# Substitutions in a minibinder against a Gillisia collagen-like protein

Target, a collagen-like protein from Gillisia: MKKIITLLFVSAFALTSCSDDGAVGPQGPQGPEGAPGPLGQVIDIVGDFTASNEYSLSLDFTEEGIEVFESDVVLVYLKTGEDGTADGAPVEVFRMLPQTYYIGDEVLQYNYDFTFFSVLIFLDGTVADFGTLDTSFRNNQVLRIVVVPAEFARTSGVDMSNMKAVINALDIEQKNIRKKKI

Starting binder: NELAIRYLKLFIRLIDEGRRNGEADVKWVRRLFIRVKLHLSKYTDLFNKIEAARNEFERKVAENKTAEEDQRSSDEFLDKLRALLKEELRKQ

Predicted starting complex, target first:
């Protein structure tokens, strides 16, 4: 749970999430709903940030059978902990990237970028050697990748920092989320 | 072969944008190269040439003493990638 204690400093970084709020605020005209196919796509990846992978995890959308258009938005959420148990399974806590932690006087950031070909999730900040981090920051990290259609992003009014709201609005059932160890 | 050209065009654009923003240091290029390897490693001849260009860039930056020298090294790296793109386009 050391990530949770470090996350107390993340409150100053709520400002980095403010750029996402443009889709939530306006109550403008609703566009037509998309076609009856999938409203969005979600995949969880589990992996280690190591020196050998340059402290980066990646996913090729084509190899995973995930169709991404140039206009789509890719969102990434980091599992930061658990909040009890429901139906015999842990209730997972996710926070939208980027996530920033203060480790002493240094900064650790989880960040990402994407194209319609792939997503890359990486460690950044002022830490000189990520290999010196406690393994709780590097090992068995769970990242939830959500592909959001452009039409949904423009019309839904959903707060993208609220993962549950995004998942529900995309009509995605949690039991159907594929998890891939990489 | 057409996909390889599309990926190479994307990588050139990303490097050019990073260079213009002052972000194209060795760490940033190494991170971008994860994406290069993900998409281009199966095009072995092209990938080997790109990797050689990246290795030369890193070697030069390790010897550089100024930001101006780093910028020149990144300019040279970008020029090599553009030359590789021109070569791939001729094979079409």
């Amino acid at each position: 749970m050391k990530k949770i204690i470090t996350l107390l400093f993340v409150s100053a970084f709520a400002l980095t999430s403010c750029s996402d709020d443009g889709a939530v605020g306006p109550q403008g005209p609703q566009g037509p709903e998309g076609a009856p196919g999938p409203l969005g796509q979600v995949i969880d990846i589990v992996g280690d940030f190591t020196a050998s992978n340059e402290y980066s995890l990646s996913l090729d959308f084509t190899e995973e059978g995930i169709e991404v258009f140039e206009s789509d938005v890719v969102l990434v959420y980091l599992k930061t902990g658990e909040d009890g148990t429901a139906d015999g399974a842990p209730v997972e806590v996710f926070r939208m990237l980027p996530q920033t932690y203060y480790i002493g006087d240094e900064v650790l950031q989880y960040n990402y970028d994407f194209t319609f070909f792939s997503v890359l999730i990486f460690l950044d900040g002022t830490v000189a050697d990520f290999g010196t981090l406690d393994t709780s920051f590097r090992n068995n990290q769970v990242l939830r990748i959500v592909v959001v259609p452009a039409e949904f992003a423009r019309t839904s009014g959903v707060d993208m920092s609220n993962m549950k709201a995004v998942i529900n609005a995309l009509d995605i059932e949690q039991k159907n989320i594929r998890k891939k160890k990489i | 072969n057409e996909l390889a050209i599309r990926y190479l065009k994307l990588f050139i654009r990303l490097i050019d944008e990073g260079r213009r923003n002052g972000e194209a240091d060795v760490k940033w290029v190494r991170r971008l190269f994860i994406r290069v390897k993900l998409h281009l490693s199966k095009y072995t001849d092209l990938f080997n040439k790109i990797e050689a260009a990246r290795n030369e860039f890193e070697r030069k930056v390790a010897e550089n003493k100024t930001a101006e020298e780093d910028q020149r090294s990144s300019d040279e790296f970008l020029d090599k990638l553009r030359a590789l793109l021109k070569e791939e386009l001729r094979k079409q």

All structures here were modeled, and every effect on binding is a prediction, not a measurement.

## 1. R35N

Binder R35, on helix 2, formed a salt bridge with target D113 and hydrogen bonds to the backbone and side chain of target S118. Under the R35N variant, interaction with the target was predicted to be disfavored. No reliable binding mode emerged, perhaps because short, neutral asparagine lacked the reach and charge to engage D113. The starting design remained the parent.

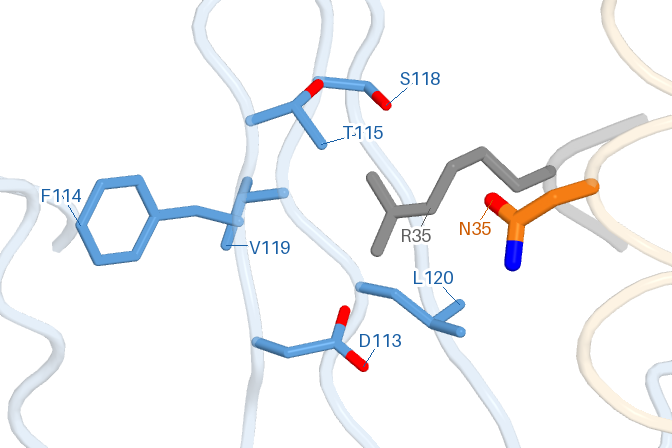
R35N overlaid on the parent's pose, with the old side chain gray, the new one orange, and target residues, including D113 and S118, blue. Each close-up shows one of several predicted models, with close polar atoms joined by dashes; the description keeps to bonds found in a majority of the models.

## 2. R35K/S73A

This step changed the same arginine along with binder S73, which lay on helix 4 without a lasting target contact. According to the structural model, R35K/S73A increased binding, and the variant became the parent.

K35 kept the bridge to target D113 and lay against L120, but lost the bonds to S118. As the binder shifted, its K27 gained a hydrogen bond to the backbone of target G125, and its R54 paired with target E54. These additions may explain the gain, though neither substitution was tested alone.

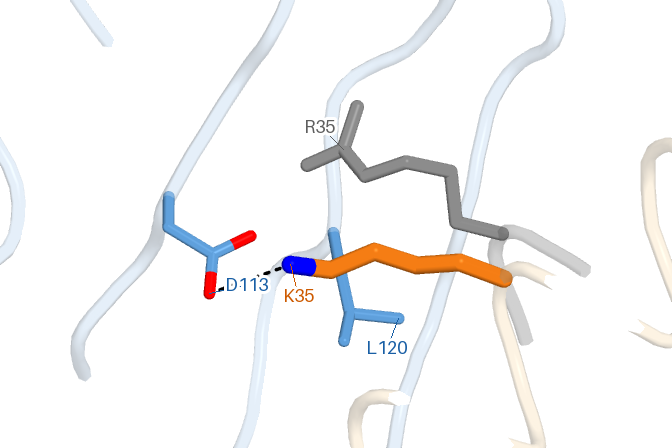
R35K beside target D113 and L120, with the earlier binder overlaid on the new pose.

## 3. L10T/L14V/I34R/K35N

On binder helix 1, L10 rested against target T115 and F117, and L14 against target C18. On helix 2, I34 touched target E54 and K35 bridged to target D113. Together, the substitutions probably impaired binding severely, as the model found no dependable complex. Smaller side chains on helix 1 and the lost bridge were plausible causes. The parent was kept.

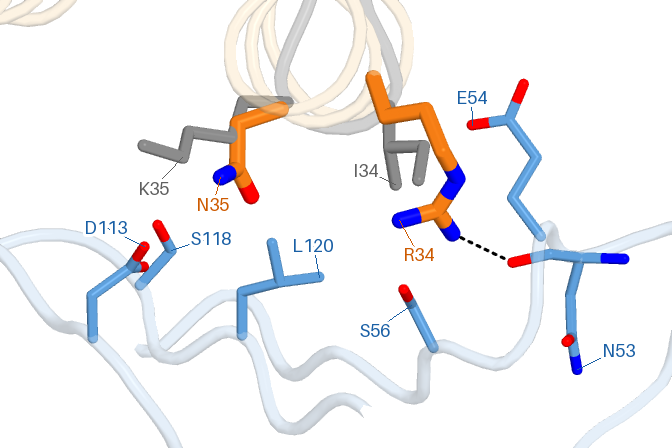
I34R and K35N near target E54, D113 and L120.

## 4. A4K

Binder A4, on helix 1, made no persistent contact with the target. When A4K was modeled, the complex was strongly destabilized, and the substitution was dropped. The binder no longer had a well-defined placement, a result the contacts did not explain.

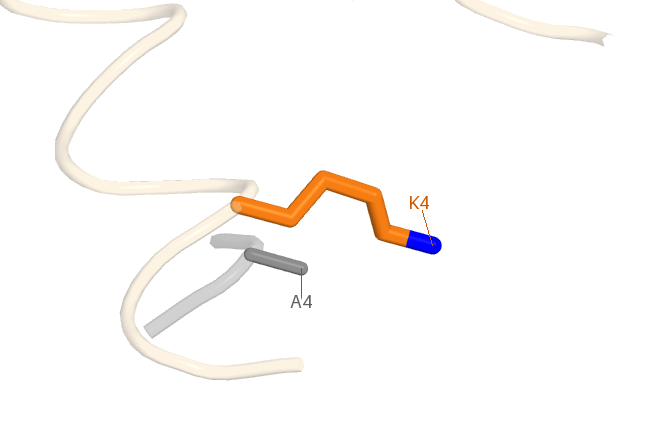
A4K, with no target residue close enough to be drawn.

## 5. Y7V

Binder Y7, on helix 1, leaned against target F117. The computed result for Y7V was much weaker binding, with no convincing docked arrangement. Valine is hydrophobic but short, and may have been unable to reach the phenylalanine ring. The parent retained Y7.

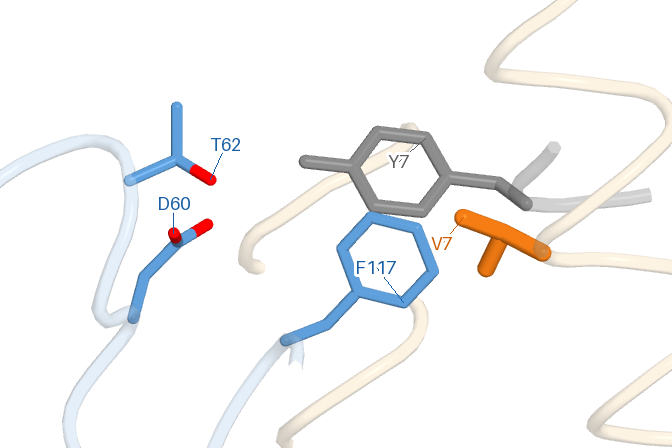
Y7V overlaid on the parent's pose near target D60, T62 and F117.

## 6. R6K/Y7F/L14M/R31E

Binder R6 lay against target F116 and F117, while binder Y7 and L14 met target F117 and C18, respectively. Binder R31, on helix 2, ran along target L120 and F122 and formed a salt bridge with D124. Under this variant, interaction was predicted to be heavily disfavored, and the parent stood.

The model settled on no clear complex. R31E was the likeliest cause, since it put a negative charge near an aspartate, but the three conservative substitutions could also have contributed.

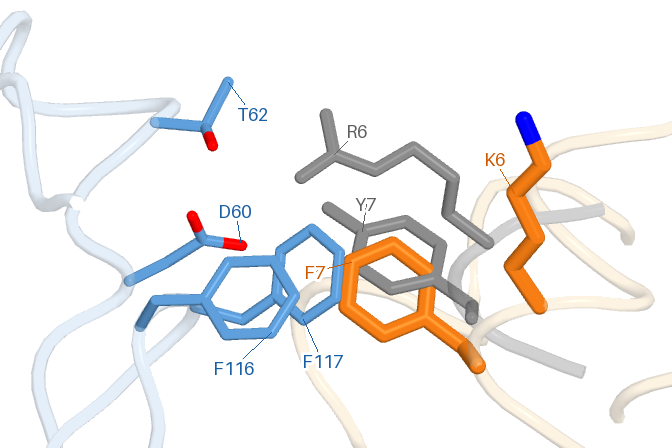
R6K and Y7F overlaid on the parent's pose beside target F116 and F117.

## 7. R6V/K35L

Binder R6 contacted the target's F116 and F117, and binder K35 its D113 and L120. According to the structural model, R6V/K35L greatly decreased binding, so neither was kept. The binder's position became uncertain. Leucine could not replace lysine's charge, and valine presumably offered the aromatic rings less surface than arginine had.

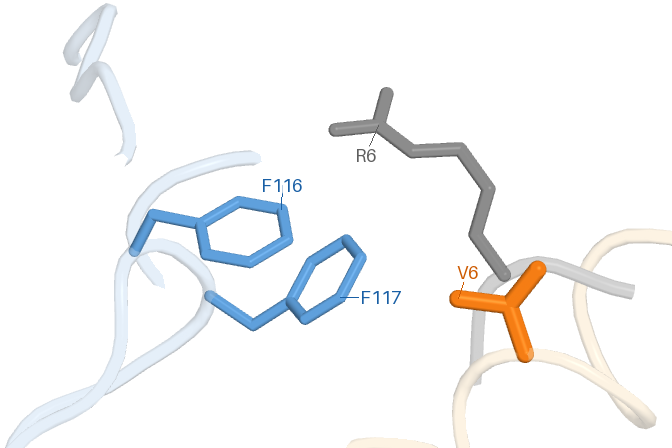
R6V overlaid on the parent's pose next to target F116 and F117.

## 8. R6V/Y7W/R30N/R31Y

Binder R6 and Y7 shared target F117, binder R30 only grazed target E54, and binder R31 bridged to target D124. This combination probably impaired binding badly, judging by a prediction that gave no trustworthy arrangement. Tyrosine could not preserve the salt bridge, and the reshaped side chains around F117 may have fitted poorly. The parent was unchanged.

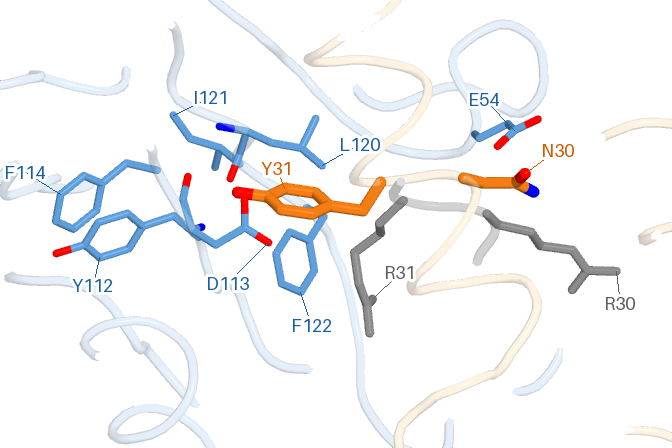
R31Y and R30N overlaid on the parent's pose near target E54, L120 and F122.

## 9. L10G/K35V

Binder L10 covered target T115 and F117, while binder K35 reached target D113 and L120. When L10G/K35V was modeled, the complex was greatly destabilized, leaving no contacts that could be assigned. Glycine removes the side chain and tends to loosen helices, and valine cannot form a salt bridge, so both helices may have lost their grip. Neither substitution was carried forward.

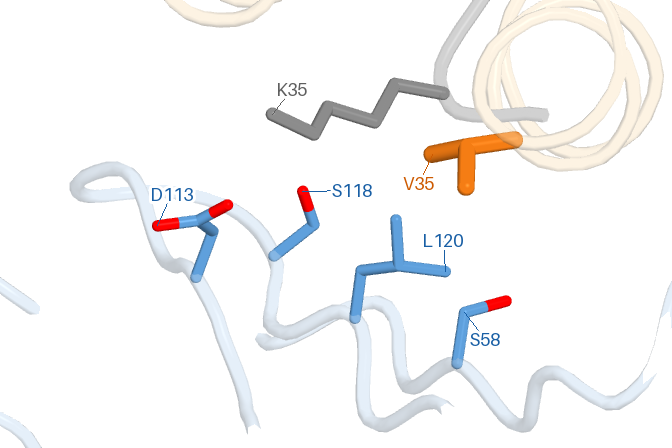
K35V near target D113, S118 and L120.

## 10. Y7I/K35Y

In the parent, Y7 touched target F117 and K35 paired with target D113. The computation for Y7I/K35Y gave weaker binding, and the parent stayed.

In a shifted complex, I7 still met F117. Y35 hydrogen-bonded to the side chain of target D113 and the backbones of D113 and L120, and also pressed against S118 and V119. Binder R31 switched its bridge from target D124 to D113, and binder R6 left target F116. The tyrosine's contacts apparently did not repay these losses, although isoleucine may have shared the blame.

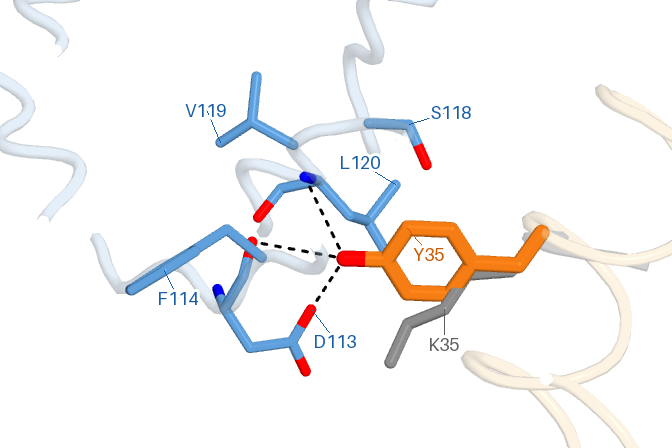
K35Y among target D113, S118, V119 and L120.

## 11. L10F/L14W/R30E/H39Y

Binder H39, on helix 2, hydrogen-bonded to target D60 and S118 and nestled against F117. Binder L10 met target T115 and F117, binder L14 met target C18, and binder R30 brushed target E54. Under this variant, interaction was expected to be strongly disfavored, and it was set aside.

No reliable complex formed. Three larger aromatic side chains may have crowded the interface, and the new glutamate may have repelled E54.

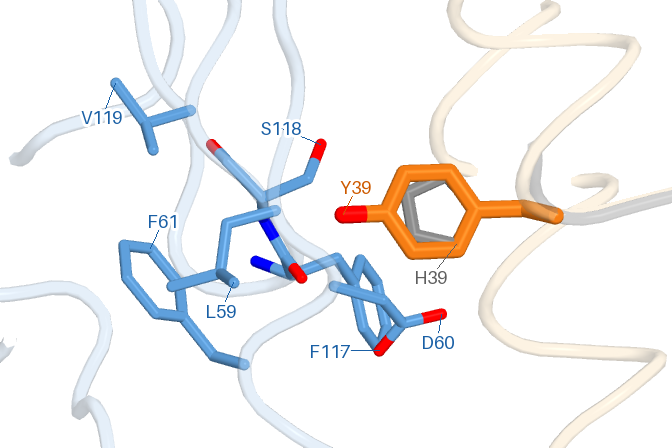
H39Y overlaid on the parent's pose near target D60, F117 and S118.

## 12. R13M/R30L

Binder R13, on helix 1, formed a salt bridge with target E70, whereas binder R30 had only a glancing contact with target E54. According to the structural model, R13M/R30L sharply decreased binding and left the docking unresolved. Removing two positive charges plausibly reduced attraction to this acidic surface. Both arginines were retained.

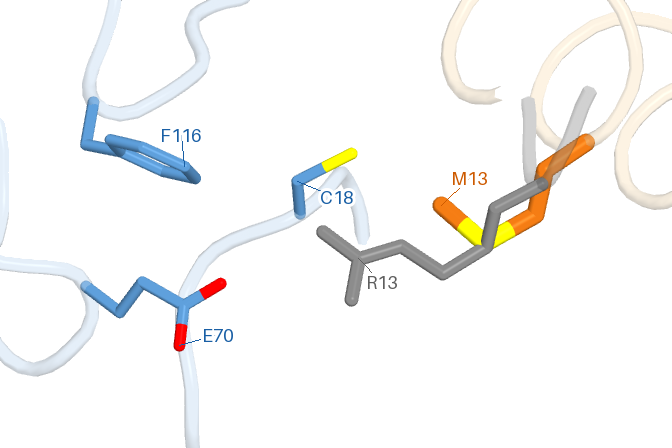
R13M overlaid on the parent's pose near target C18, E70 and F116.

## 13. R30K/R31K/K35F/L38H

Along binder helix 2, R30 skimmed target E54, R31 and K35 bridged to target D124 and D113, respectively, and L38 sat against target D60. By prediction, these substitutions probably impaired binding severely, and none was kept. No clear placement survived. Phenylalanine could offer D113 neither a charge nor a hydrogen bond, though its effect could not be separated from the others.

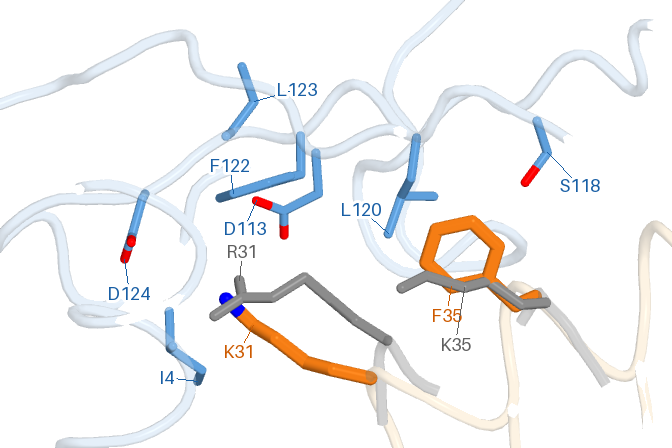
R31K and K35F near target D113, L120, F122 and D124.

## 14. K27I/R31L/K35E/R54Q

All four binder residues made salt bridges: K27 and R31 with target D124, K35 with target D113, and R54, on helix 3, with target E54. When the variant was modeled, the complex was severely destabilized and had no dependable geometry. Losing these bridges while placing a glutamate near D113 likely spoiled the match of charges. The parent was kept.

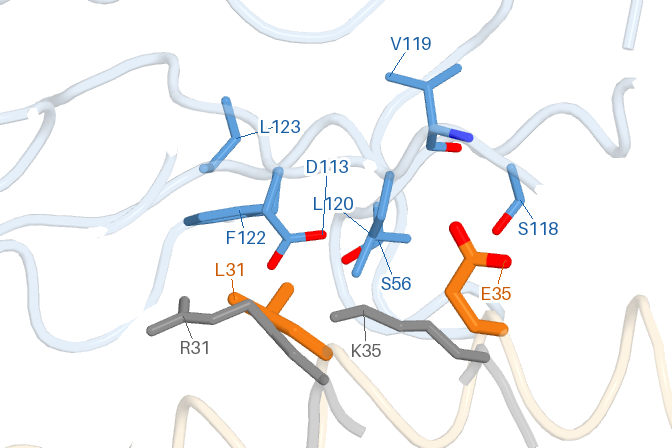
K35E and R31L overlaid on the parent's pose near target D113, L120 and F122.

## 15. G18A/F33Y/K35R/R54H

Binder G18 on helix 1 and F33 on helix 2 had no lasting target contacts, while binder K35 and R54 bridged to target D113 and E54, respectively. The computed outcome was tighter binding, and this variant became the parent.

The restored R35 held D113, touched target T115 and regained the hydrogen bonds to target S118. The binder shifted, its H54 made no stable contact, and its R6 left target F116. Arginine's branched tip can serve several partners at once, which may have helped, and alanine may have steadied helix 1. Yet lysine had replaced arginine in the gain at step 2, so neither step established which was better alone.

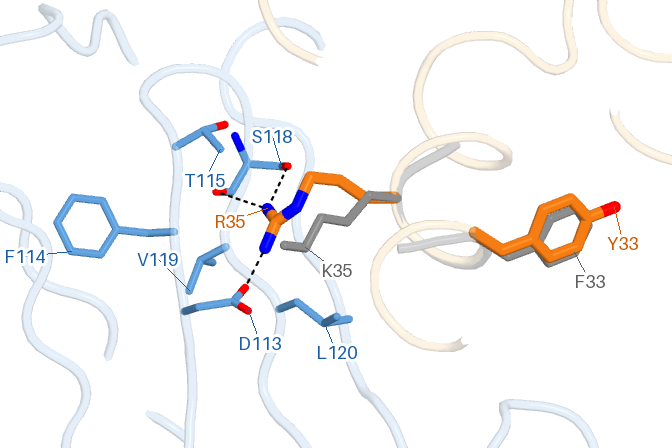
K35R and F33Y, shown with target D113, T115 and S118.

## 16. Y7M

In the new parent, Y7 still lay against target F117. Under the Y7M variant, interaction was predicted to be favored, making it the parent.

M7 kept the F117 contact, and the binder moved so that its R6 and L10 both gained contact with target F116. Methionine is longer than valine or isoleucine and more flexible than an aromatic residue, so it may have reached F117 while letting helix 1 settle more snugly.

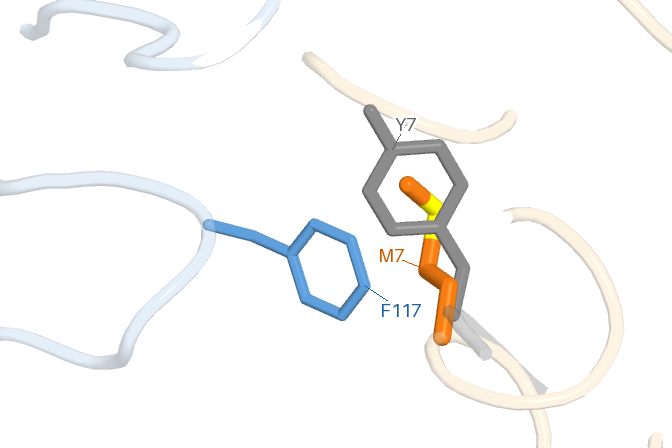
Y7M beside target F117, with the earlier binder overlaid on the new pose.

## 17. D25Q/H39S

Binder D25 sat in a loop without a persistent target contact, whereas binder H39 hydrogen-bonded to target D60 and S118 and touched F117. According to the structural model, D25Q/H39S greatly decreased binding, and the pair was discarded.

Q25 likewise made no lasting contact, and S39 only grazed S118. The binder shifted and its L38 picked up target S58, which apparently could not offset the loss of the histidine's bonds and ring. A contribution from D25Q was not excluded.

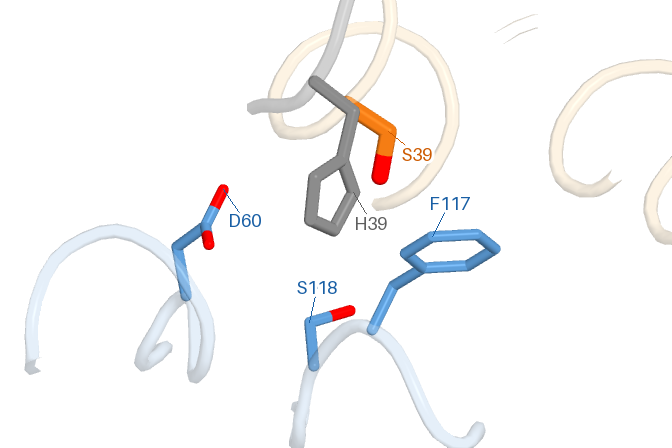
H39S near target D60, F117 and S118.

## The resulting design and what the target wants

The best design came from step 16. It carried Y7M/G18A/F33Y/R54H/S73A and was predicted to bind far better than the start, with a confidently modeled interface.

Final binder: NELAIRMLKLFIRLIDEARRNGEADVKWVRRLYIRVKLHLSKYTDLFNKIEAAHNEFERKVAENKTAEEDQRASDEFLDKLRALLKEELRKQ

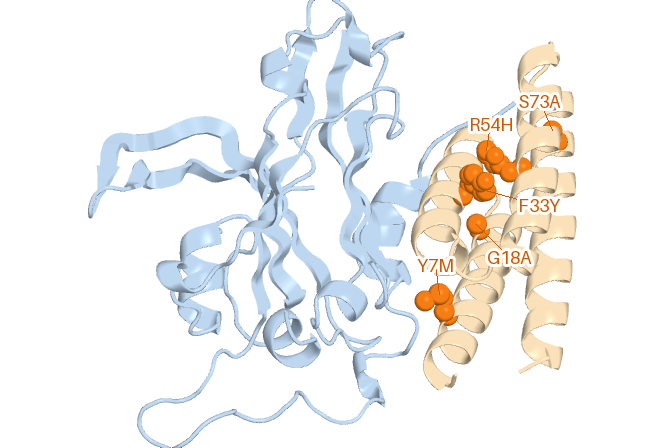
The whole final complex, with the target pale blue, the binder pale orange, and side chains that differ from the start as orange spheres.

The predictions favored long, positively charged side chains along binder helix 2. K27 and R31 paired with target D124, and R31 also covered target L120 and F122. Binder position 35 accepted arginine or lysine opposite target D113. Binder H39 supplied a compact, hydrogen-bonding ring for target D60 and S118. In support, binder I34 met target E54 and L120, binder K37 bridged to target E54, and binder L38 rested on target D60.

On binder helix 1, the predictions favored side chains able to cover target F116 and F117: a long R6, a flexible, hydrophobic M7 and a nonpolar L10. Y7M was the only gain traced to a single substitution.

The predictions argued against valine at binder position 7, asparagine at 35 and lysine at 4, each tested alone. Combined substitutions suggested, less directly, avoiding the loss or reversal of positive charges facing the target's acidic residues, and the replacement of binder L10 or H39 with smaller or bulkier side chains.